# Reshaping a nanobody against an Exiguobacterium protein

A phenylalanine sits on a strand of our target, offering a flat aromatic face among aliphatic side chains and polar loops. The target is an NAD(P)-binding domain-containing protein from Exiguobacterium, possibly just one domain of it, and the binder is a nanobody.

Target sequence: MQIGLIGLGKMGYNLALNLSDHGHDVVGTDAGNVEATSKFEIVPTLEDVIAQLETPRVVWAMVPAGDITEAVLAELLEKLEPGDIVIDGGNSNYKLSVARAEQFSAKGIAFFDCGTSGG

Starting nanobody: QVQLVESGGGLVQTGDSLRLSCAASGRTDSILIMGWFRQAPGKERELVAAILWENGSTYYADFAKGRFTISRDNAKNMLYLRMSSLKPEDTAVYYCAAFSLEGGSVGYALFDYWGQGTQVTVSS

Predicted complex (target, then binder):
């Protein structure tokens, strides 16, 4: 199954390359200009990513903290369905992460903050 | 290649408790997320609870909060769901699921693995 990757800046793009083998394992998107590659699929919008993923969807957000993260998570909350899974790979404020988890939980969507150190 | 085997289902009465177990075997070293899904007759499968394997962070669906507890034993590769205060609406087949990032020679891929399911029936 494919994993969705939102945010193809330097770290997100390199994550997509590391996850990919010949372009089958990742579908990604970014609001900005992104260098084309044969290693993974790039689509125009977050909605296009969601439309291509099999359920339960696993989506990894790798966008800068702040307003960009908030906009991406708001769209994911709107468009994902119960049973889907979101991983936030950004460096988000702890209190904001708790609030986001509650919003997703109310819709039956798992939300994880993967930026936490330790295990 | 991960194999998942659920156990612990059965017929119980409203208010009872059950503990579901899921034994993971095979190539379990790359598990990213494990969780429990359920499907009642005529309904879509829904996520009950999940755990991020790296740091132990948990998710619970609203209907499960305060009644269900997901836990793990990393040494035994076991996932558990303790269900208490069971209601007839909890009647479903419960599935253990694992999402694994598995490396090949040139990269990683996401694999989903599912158990065969275990029936939980809660009589009124």
């Amino acid at each position: 199954m494919q994993i969705g990757l939102i945010g193809l800046g330097k770290m997100g793009y390199n994550l997509a390359l590391n996850l990919s083998d010949h372009g089958h394992d990742v579908v990604g998107t970014d609001a900005g200009n992104v260098e084309a590659t044969s290693k993974f699929e790039i689509v125009p919008t977050l909605e296009d990513v969601i439309a291509q993923l099999e359920t339960p969807r696993v989506v990894w957000a790798m966008v800068p903290a702040g307003d960009i993260t908030e906009a991406v998570l708001a769209e994911l909350l709107e468009k994902l369905e119960p049973g889907d899974i979101v991983i936030d790979g950004g460096n988000s404020n702890y209190k904001l992460s708790v609030a986001r988890a509650e919003q997703f939980s109310a819709k039956g969507i798992a939300f994880f903050d993967c930026g936490t150190s330790g295990g | 290649q991960v194999q998942l085997v659920e156990s612990g289902g059965g017929l119980v009465q409203t208010g009872d408790s059950l503990r579901l177990s899921c034994a993971a075997s095979g190539r379990t070293d790359s598990i990213l997320i494990m969780g429990w899904f359920r499907q009642a007759p005529g309904k879509e499968r829904e996520l009950v609870a999940a755990i991020l394997w790296e740091n132990g962070s948990t998710y619970y669906a609203d209907f499960a909060k305060g009644r269900f507890t997901i836990s793990r034993d990393n040494a035994k590769n076991m996932l558990y769901l303790r269900m208490s205060s069971l209601k007839p609406e909890d009647t479903a087949v419960y599935y253990c699921a694992a999402f694994s990032l598995e490396g090949g020679s040139v990269g990683y891929a996401l694999f989903d693995y599912w158990g065969q399911g275990t029936q939980v029936t809660v009589s009124s």

All structures and binding outcomes here are computed rather than measured. Numbering runs sequentially along each chain, without an antibody numbering scheme. Each trial makes substitutions in the binding loops (CDR1, CDR2 and CDR3) of the best design so far, called the baseline.

## Trial 1: Y59->S, F99->H and Y108->L

Is this variant a stronger binder?

Result: No, it is predicted to be weaker.

In the baseline, CDR2's Y59 lies against target S105 and G108 through A110, hydrogen bonding to the G108 backbone. In CDR3, F99 touches target M1, P56, V58 and I85, while Y108 meets target N18 and L19. The variant has no reliable pose. Smaller or more polar side chains may cover these surfaces poorly, but no substitution can be singled out.

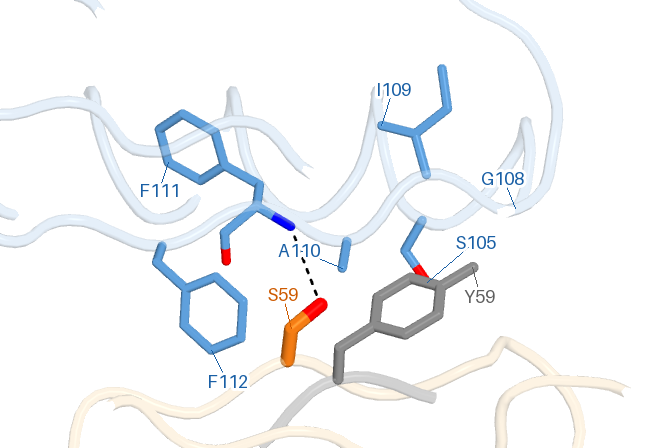
Y59->S near target S105, G108 and F112, with the old side chain gray, the new one orange and target residues blue. Only one of the repeated predictions is pictured each time, with dashes for its possible hydrogen bonds; some don't hold up in repeat predictions, and the text doesn't count them.

## Trial 2: N55->Y, T58->M and L101->H

How do these substitutions affect recognition of the target?

Result: Predicted recognition suffers.

CDR2's N55 and T58 only graze target D113 and F112, respectively, while CDR3's L101 rests on target L19. The variant cannot be placed confidently. Added bulk in CDR2 or a disrupted leucine pairing could be responsible.

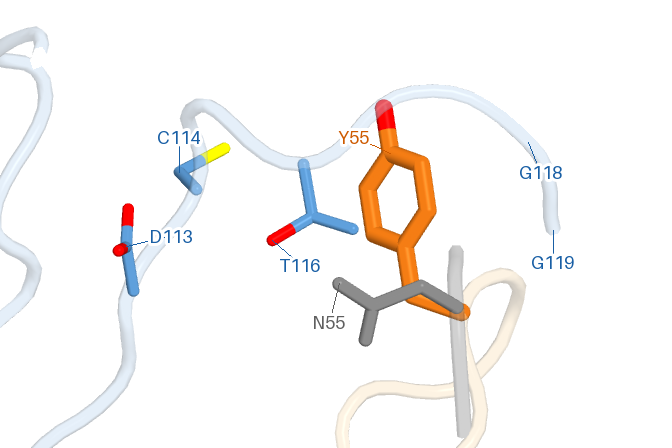
N55->Y overlaid on the earlier pose, near target D113, C114 and T116.

## Trial 3: G107->E, Y108->K and D112->N

In the model, do these CDR3 substitutions tighten or loosen the complex?

Result: They loosen the modelled complex.

Binder G107 brushes target N18 and S20, Y108 forms backbone hydrogen bonds with target N18 and L19, and D112 touches target M1. Replacing a flexible glycine while rearranging charges may unsettle the loop, though there is no dependable pose to check.

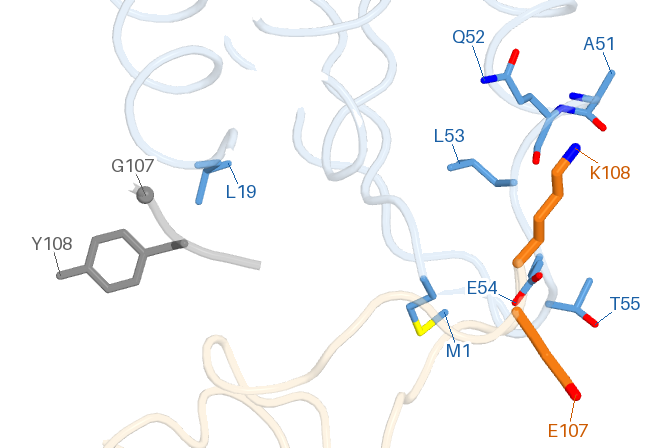
Y108->K and G107->E overlaid on the earlier pose, with target M1, L19 and A51 through T55.

## Trial 4: V106->A

What does this CDR3 substitution do to the interaction?

Result: It loosens the predicted interaction.

Binder V106 sits against target D21. Alanine has two fewer carbons and may fall short of that contact, but the variant's placement is uncertain.

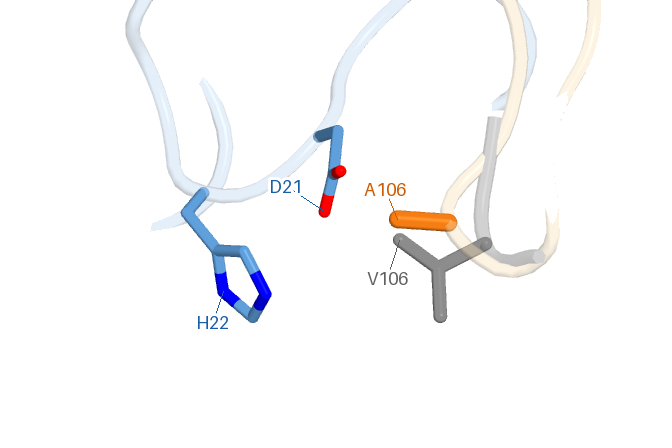
V106->A overlaid on the earlier pose, beside target D21 and H22.

## Trial 5: L32->I and L52->N

Does this pair weaken or strengthen the binder's grip?

Result: It weakens the predicted grip, so the starting design remains the baseline.

CDR1's L32 lightly touches target I87, and CDR2's L52 leans on target F112. No trustworthy pose emerges for the variant, leaving the contacts unable to explain the loss or assign it to either substitution.

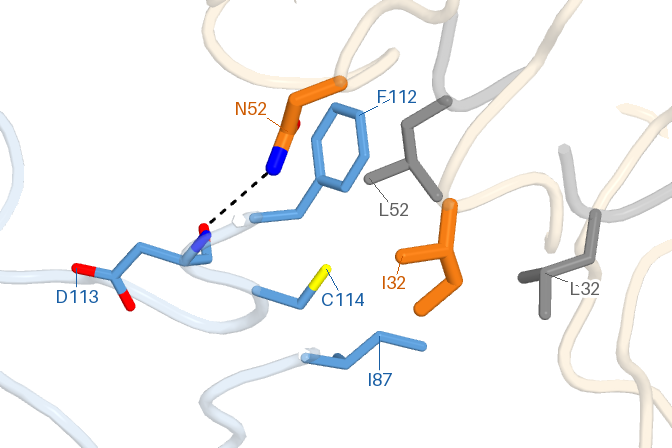
L52->N and L32->I with target I87, F112, D113 and C114.

## Trial 6: L32->I, A109->G and L110->N

Does this variant show enhanced affinity over the baseline?

Result: Yes, predicted affinity is enhanced, and all three substitutions carry forward.

The binder shifts its pose. Its I32 now meets target W60, where leucine only grazed I87. In CDR3, G109 gives up alanine's contact with target D25 and skims M1 and P56. Binder N110 touches target P56 and V58, whereas leucine touched M1, I3 and V58 and made a backbone hydrogen bond with M1.

Binder F99 trades target M1 for I3, H24 and W60, and framework residues F37 and L47 lose their contacts. The gain may come from this overall reseating, and no single substitution can take the credit.

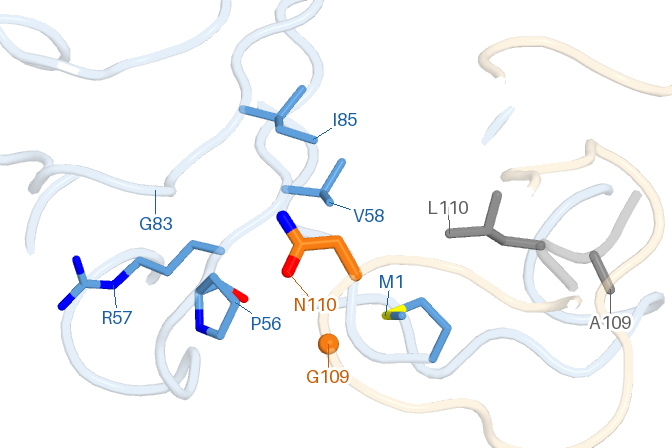
L110->N and A109->G near target M1, P56 and V58, with the old binder overlaid on the new pose.

## Trial 7: I33->V and F111->D

Does this pair make a stronger binder?

Result: No, it is predicted to be much weaker.

CDR1's I33 contacts target I87 and F112, and CDR3's F111 covers target I85. The variant finds no convincing pose. Shortening one hydrophobic side chain and making the other charged plausibly suits these greasy strands poorly.

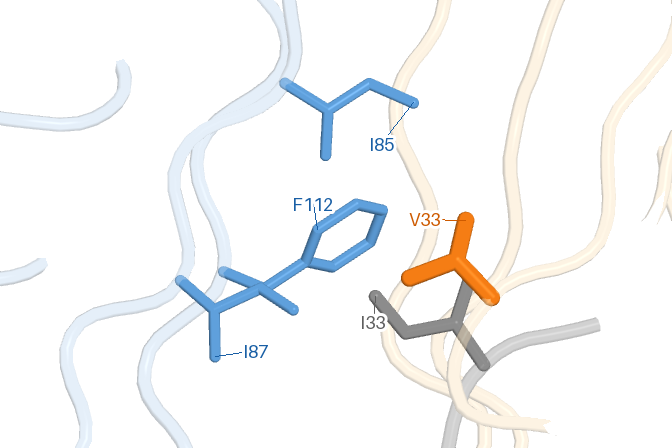
I33->V beside target I85, I87 and F112.

## Trial 8: Y108->R and N110->Q

What effect do these CDR3 substitutions have on recognition?

Result: Predicted recognition improves, and this becomes the baseline.

In the current pose, neither tyrosine nor arginine at binder position 108 makes a lasting contact. Binder Q110 keeps target P56, exchanges V58 for I85 and adds a hydrogen bond to the G83 backbone. Binder F99 also regains target M1. Glutamine's extra methylene may bring its amide within bonding reach, although a contribution from R108 cannot be excluded.

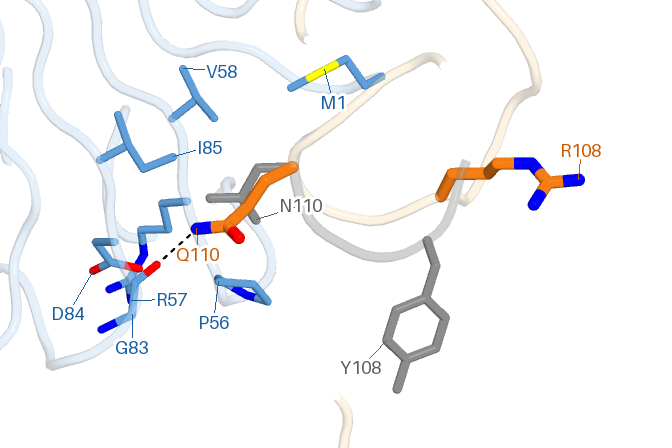
N110->Q and Y108->R with target P56, V58, G83 and I85.

## Trial 9: N55->Y, G56->A and F111->W

Does the modelled complex tighten or loosen with these substitutions?

Result: It loosens greatly in the model.

Binder N55 hydrogen bonds to the backbone of target D113 and T116, while tyrosine holds no steady contact. Neighbouring position 56 stays disengaged either way. Binder W111 still touches target I85, but Q110 loses both I85 and its bond to G83. Lost backbone bonds in two places offer a likely explanation.

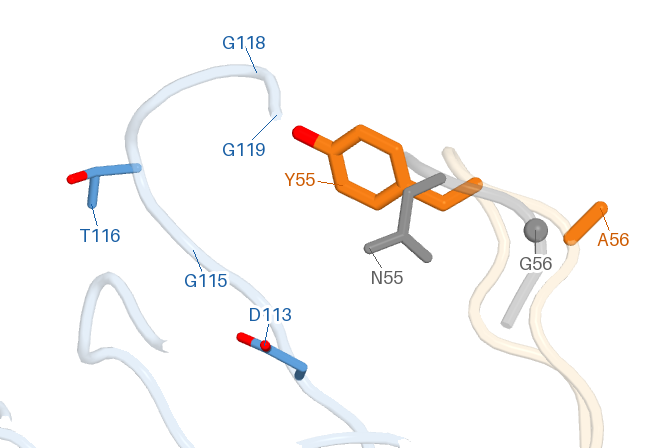
N55->Y and G56->A near target D113, G115 and T116.

## Trial 10: I33->D

What happens to the interaction with aspartate at this CDR1 position?

Result: The predicted interaction loosens sharply.

Binder I33 rests against target I87 and F112, and the variant has no reliable pose. Burying a carboxylate there would mean stripping away its water without supplying a polar partner, which probably accounts for the loss.

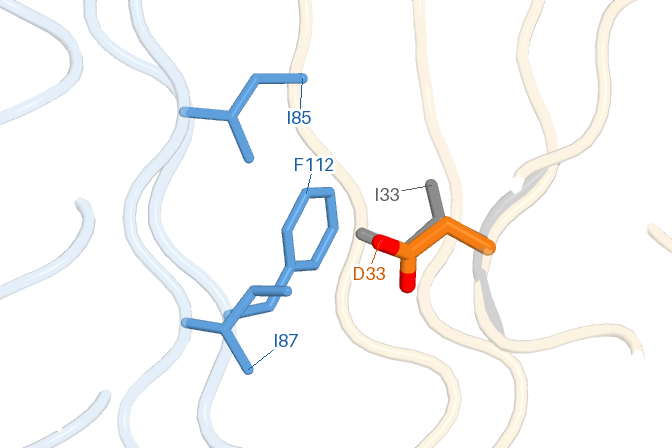
I33->D overlaid on the earlier pose, near target I85, I87 and F112.

## Trial 11: Q110->I

Does this CDR3 substitution weaken or strengthen the grip?

Result: It weakens the computed grip, so Q110 stays.

Isoleucine keeps target P56 and I85 and adds R57 and V58, but loses the hydrogen bond to the G83 backbone. Its side chain has no donor to replace glutamine's amide. Broader packing apparently does not make up for a well-placed polar bond here.

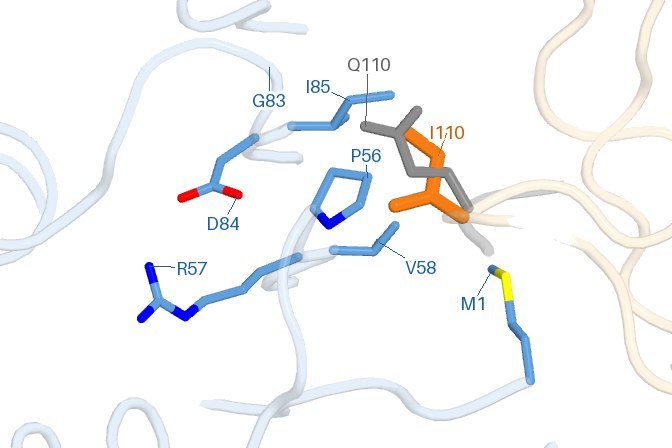
Q110->I among target P56, R57, V58, G83 and I85.

## Trial 12: L52->N and V106->S

Does this pair enhance affinity over the baseline?

Result: Yes, computed affinity is enhanced, and both substitutions are kept.

Binder N52 still touches target F112 and swaps leucine's C114 contact for a hydrogen bond to the D113 backbone. CDR3 position 106 has no stable contact before or after. Elsewhere, binder L101 reaches target W60, Q110 bonds to the target R57 backbone, and D112 bonds to target H24. Binder F99 and L101 release target H24, and Y59 releases target F112.

The new hydrogen bonds may explain the gain. L52->N was also part of the losing pair in trial 5, so its value may depend on the shifted pose or its companion substitution.

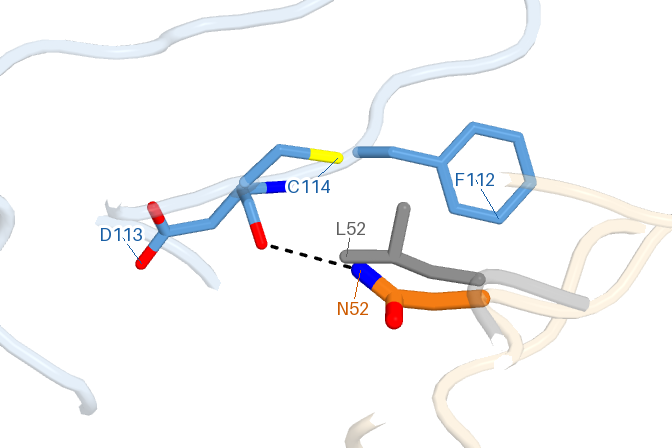
L52->N beside target F112, D113 and C114.

## Trial 13: I32->T and I33->L

Is this CDR1 variant a stronger binder?

Result: No, it is expected to bind far more weakly.

Binder T32 keeps target C114 but loses W60, while L33 retains isoleucine's contacts with target I87 and F112. Binder F99 loses target I87, Y59 regains target F112, and a backbone bond to target H22 passes from binder G103 to G104. Threonine may be too small or polar for its surroundings, but this trial alone cannot separate the substitutions.

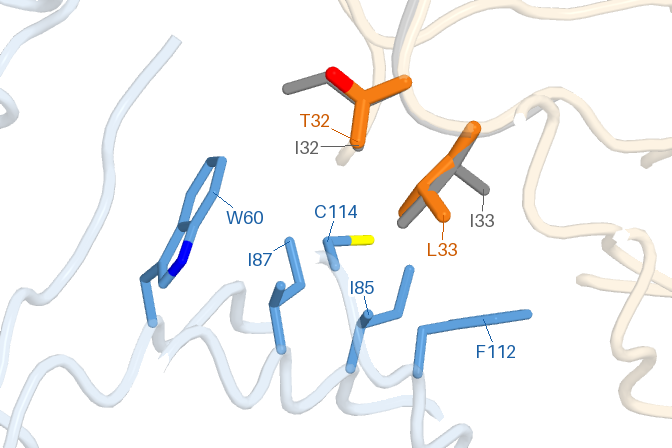
I33->L and I32->T with target W60, I87, F112 and C114.

## Trial 14: I32->V and G103->F

How does recognition respond to this pair?

Result: Predicted recognition suffers badly.

Binder V32 loses target W60 and scarcely reaches C114. In CDR3, F103 rests against target H22 but lacks glycine's backbone bond to it, and Q110 loses its bond to target R57. Either reduced CDR1 packing or a less flexible CDR3 could be to blame.

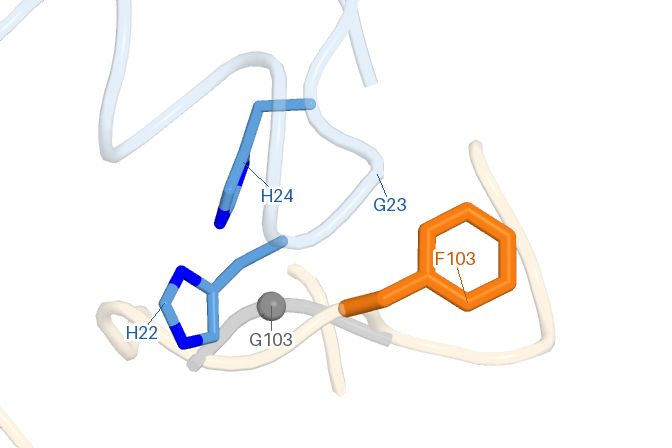
G103->F beside target H22, G23 and H24.

## Trial 15: Y59->W, G104->L and D112->E

Do these substitutions tighten or loosen the computed complex?

Result: They loosen the computed complex substantially.

Binder Y59 fits against target S105 and G108 through A110, bonding to the G108 backbone. In CDR3, G104 skims target G23, and D112 touches target M1 and bonds to H24. Each replacement is larger, so crowding is plausible, but the variant's pose is too uncertain to confirm it.

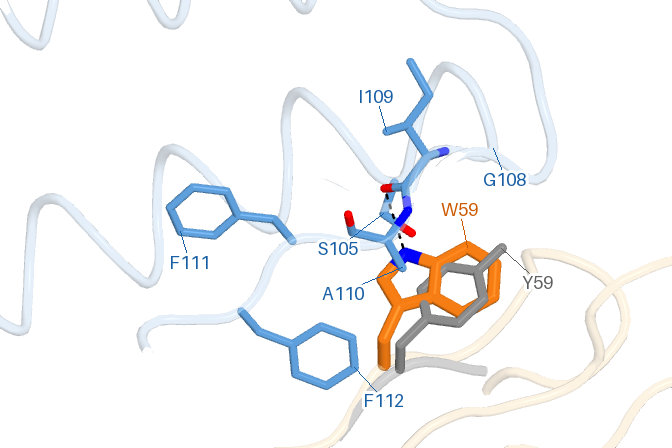
Y59->W near target S105 and G108 through F112.

## Trial 16: I33->L

What does this substitution alone do to the interaction?

Result: It tightens the predicted interaction and is kept.

Binder L33 holds target F112 but loses I87. Binder Y59 regains target F112, while I32 loses target W60 and G103 loses its bond to target H22. These contacts do not readily explain the gain. Trial 13 used the same baseline, however, so its large loss points to I32->T, at least alongside L33.

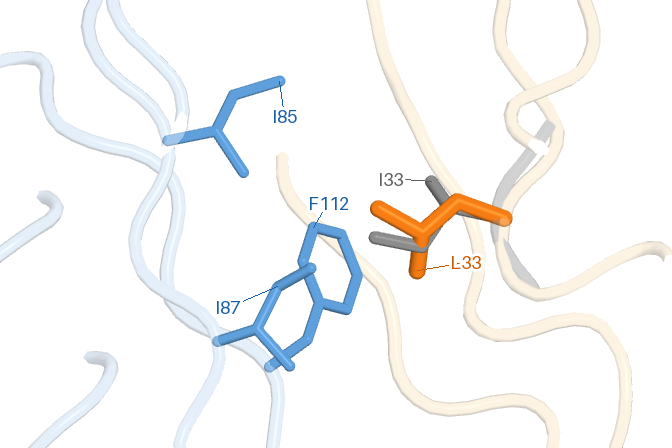
I33->L beside target I85, I87 and F112.

## The resulting design

The trial 16 variant is the best overall: QVQLVESGGGLVQTGDSLRLSCAASGRTDSIILMGWFRQAPGKERELVAAINWENGSTYYADFAKGRFTISRDNAKNMLYLRMSSLKPEDTAVYYCAAFSLEGGSSGRGQFDYWGQGTQVTVSS

It carries L32->I, I33->L, L52->N, V106->S, Y108->R, A109->G and L110->Q. Its predicted binding is far better than the starting design's, and its interface is modelled with confidence.

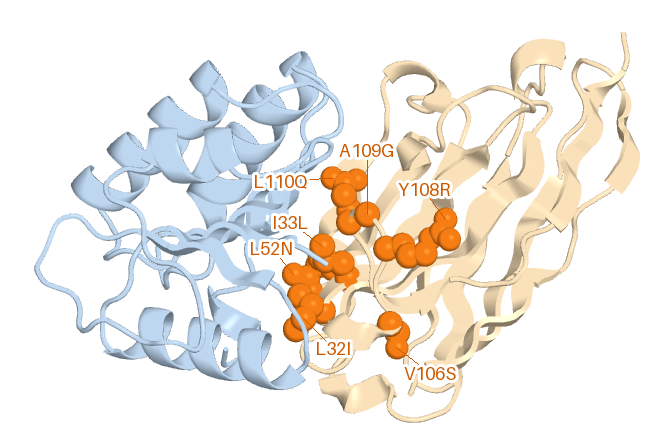
The whole final complex, with the target pale blue, the binder pale orange and side chains that differ from the start as orange spheres.

## What this target wants from a binder

The predictions favor hydrophobic cover for the target's strands. Binder L33, A50 and Y59 gather around target F112. Binder F99 spans target M1, I3, W60 and I87, with L101 on target W60 and F111 on target I85. Leucine is the best residue tried at binder position 33, and isoleucine is preferred to threonine at 32. Support for the aromatics is less direct, since they were only changed alongside other residues.

Around that core, the predictions favor amides that reach the target's backbone: binder N52 and N55 bond to D113, and Q110 bonds to R57 and G83. The CDR3 backbone also bonds to target M1, H22 and H24, with binder D112 adding a bond to H24.

The clearest things to avoid, by these predictions, are aspartate at binder position 33, threonine at 32 beside L33, and trading the Q110 amide for isoleucine. Extra bulk at binder positions 55, 59, 103 and 104 also looks unfavorable, though it was tested only in combinations.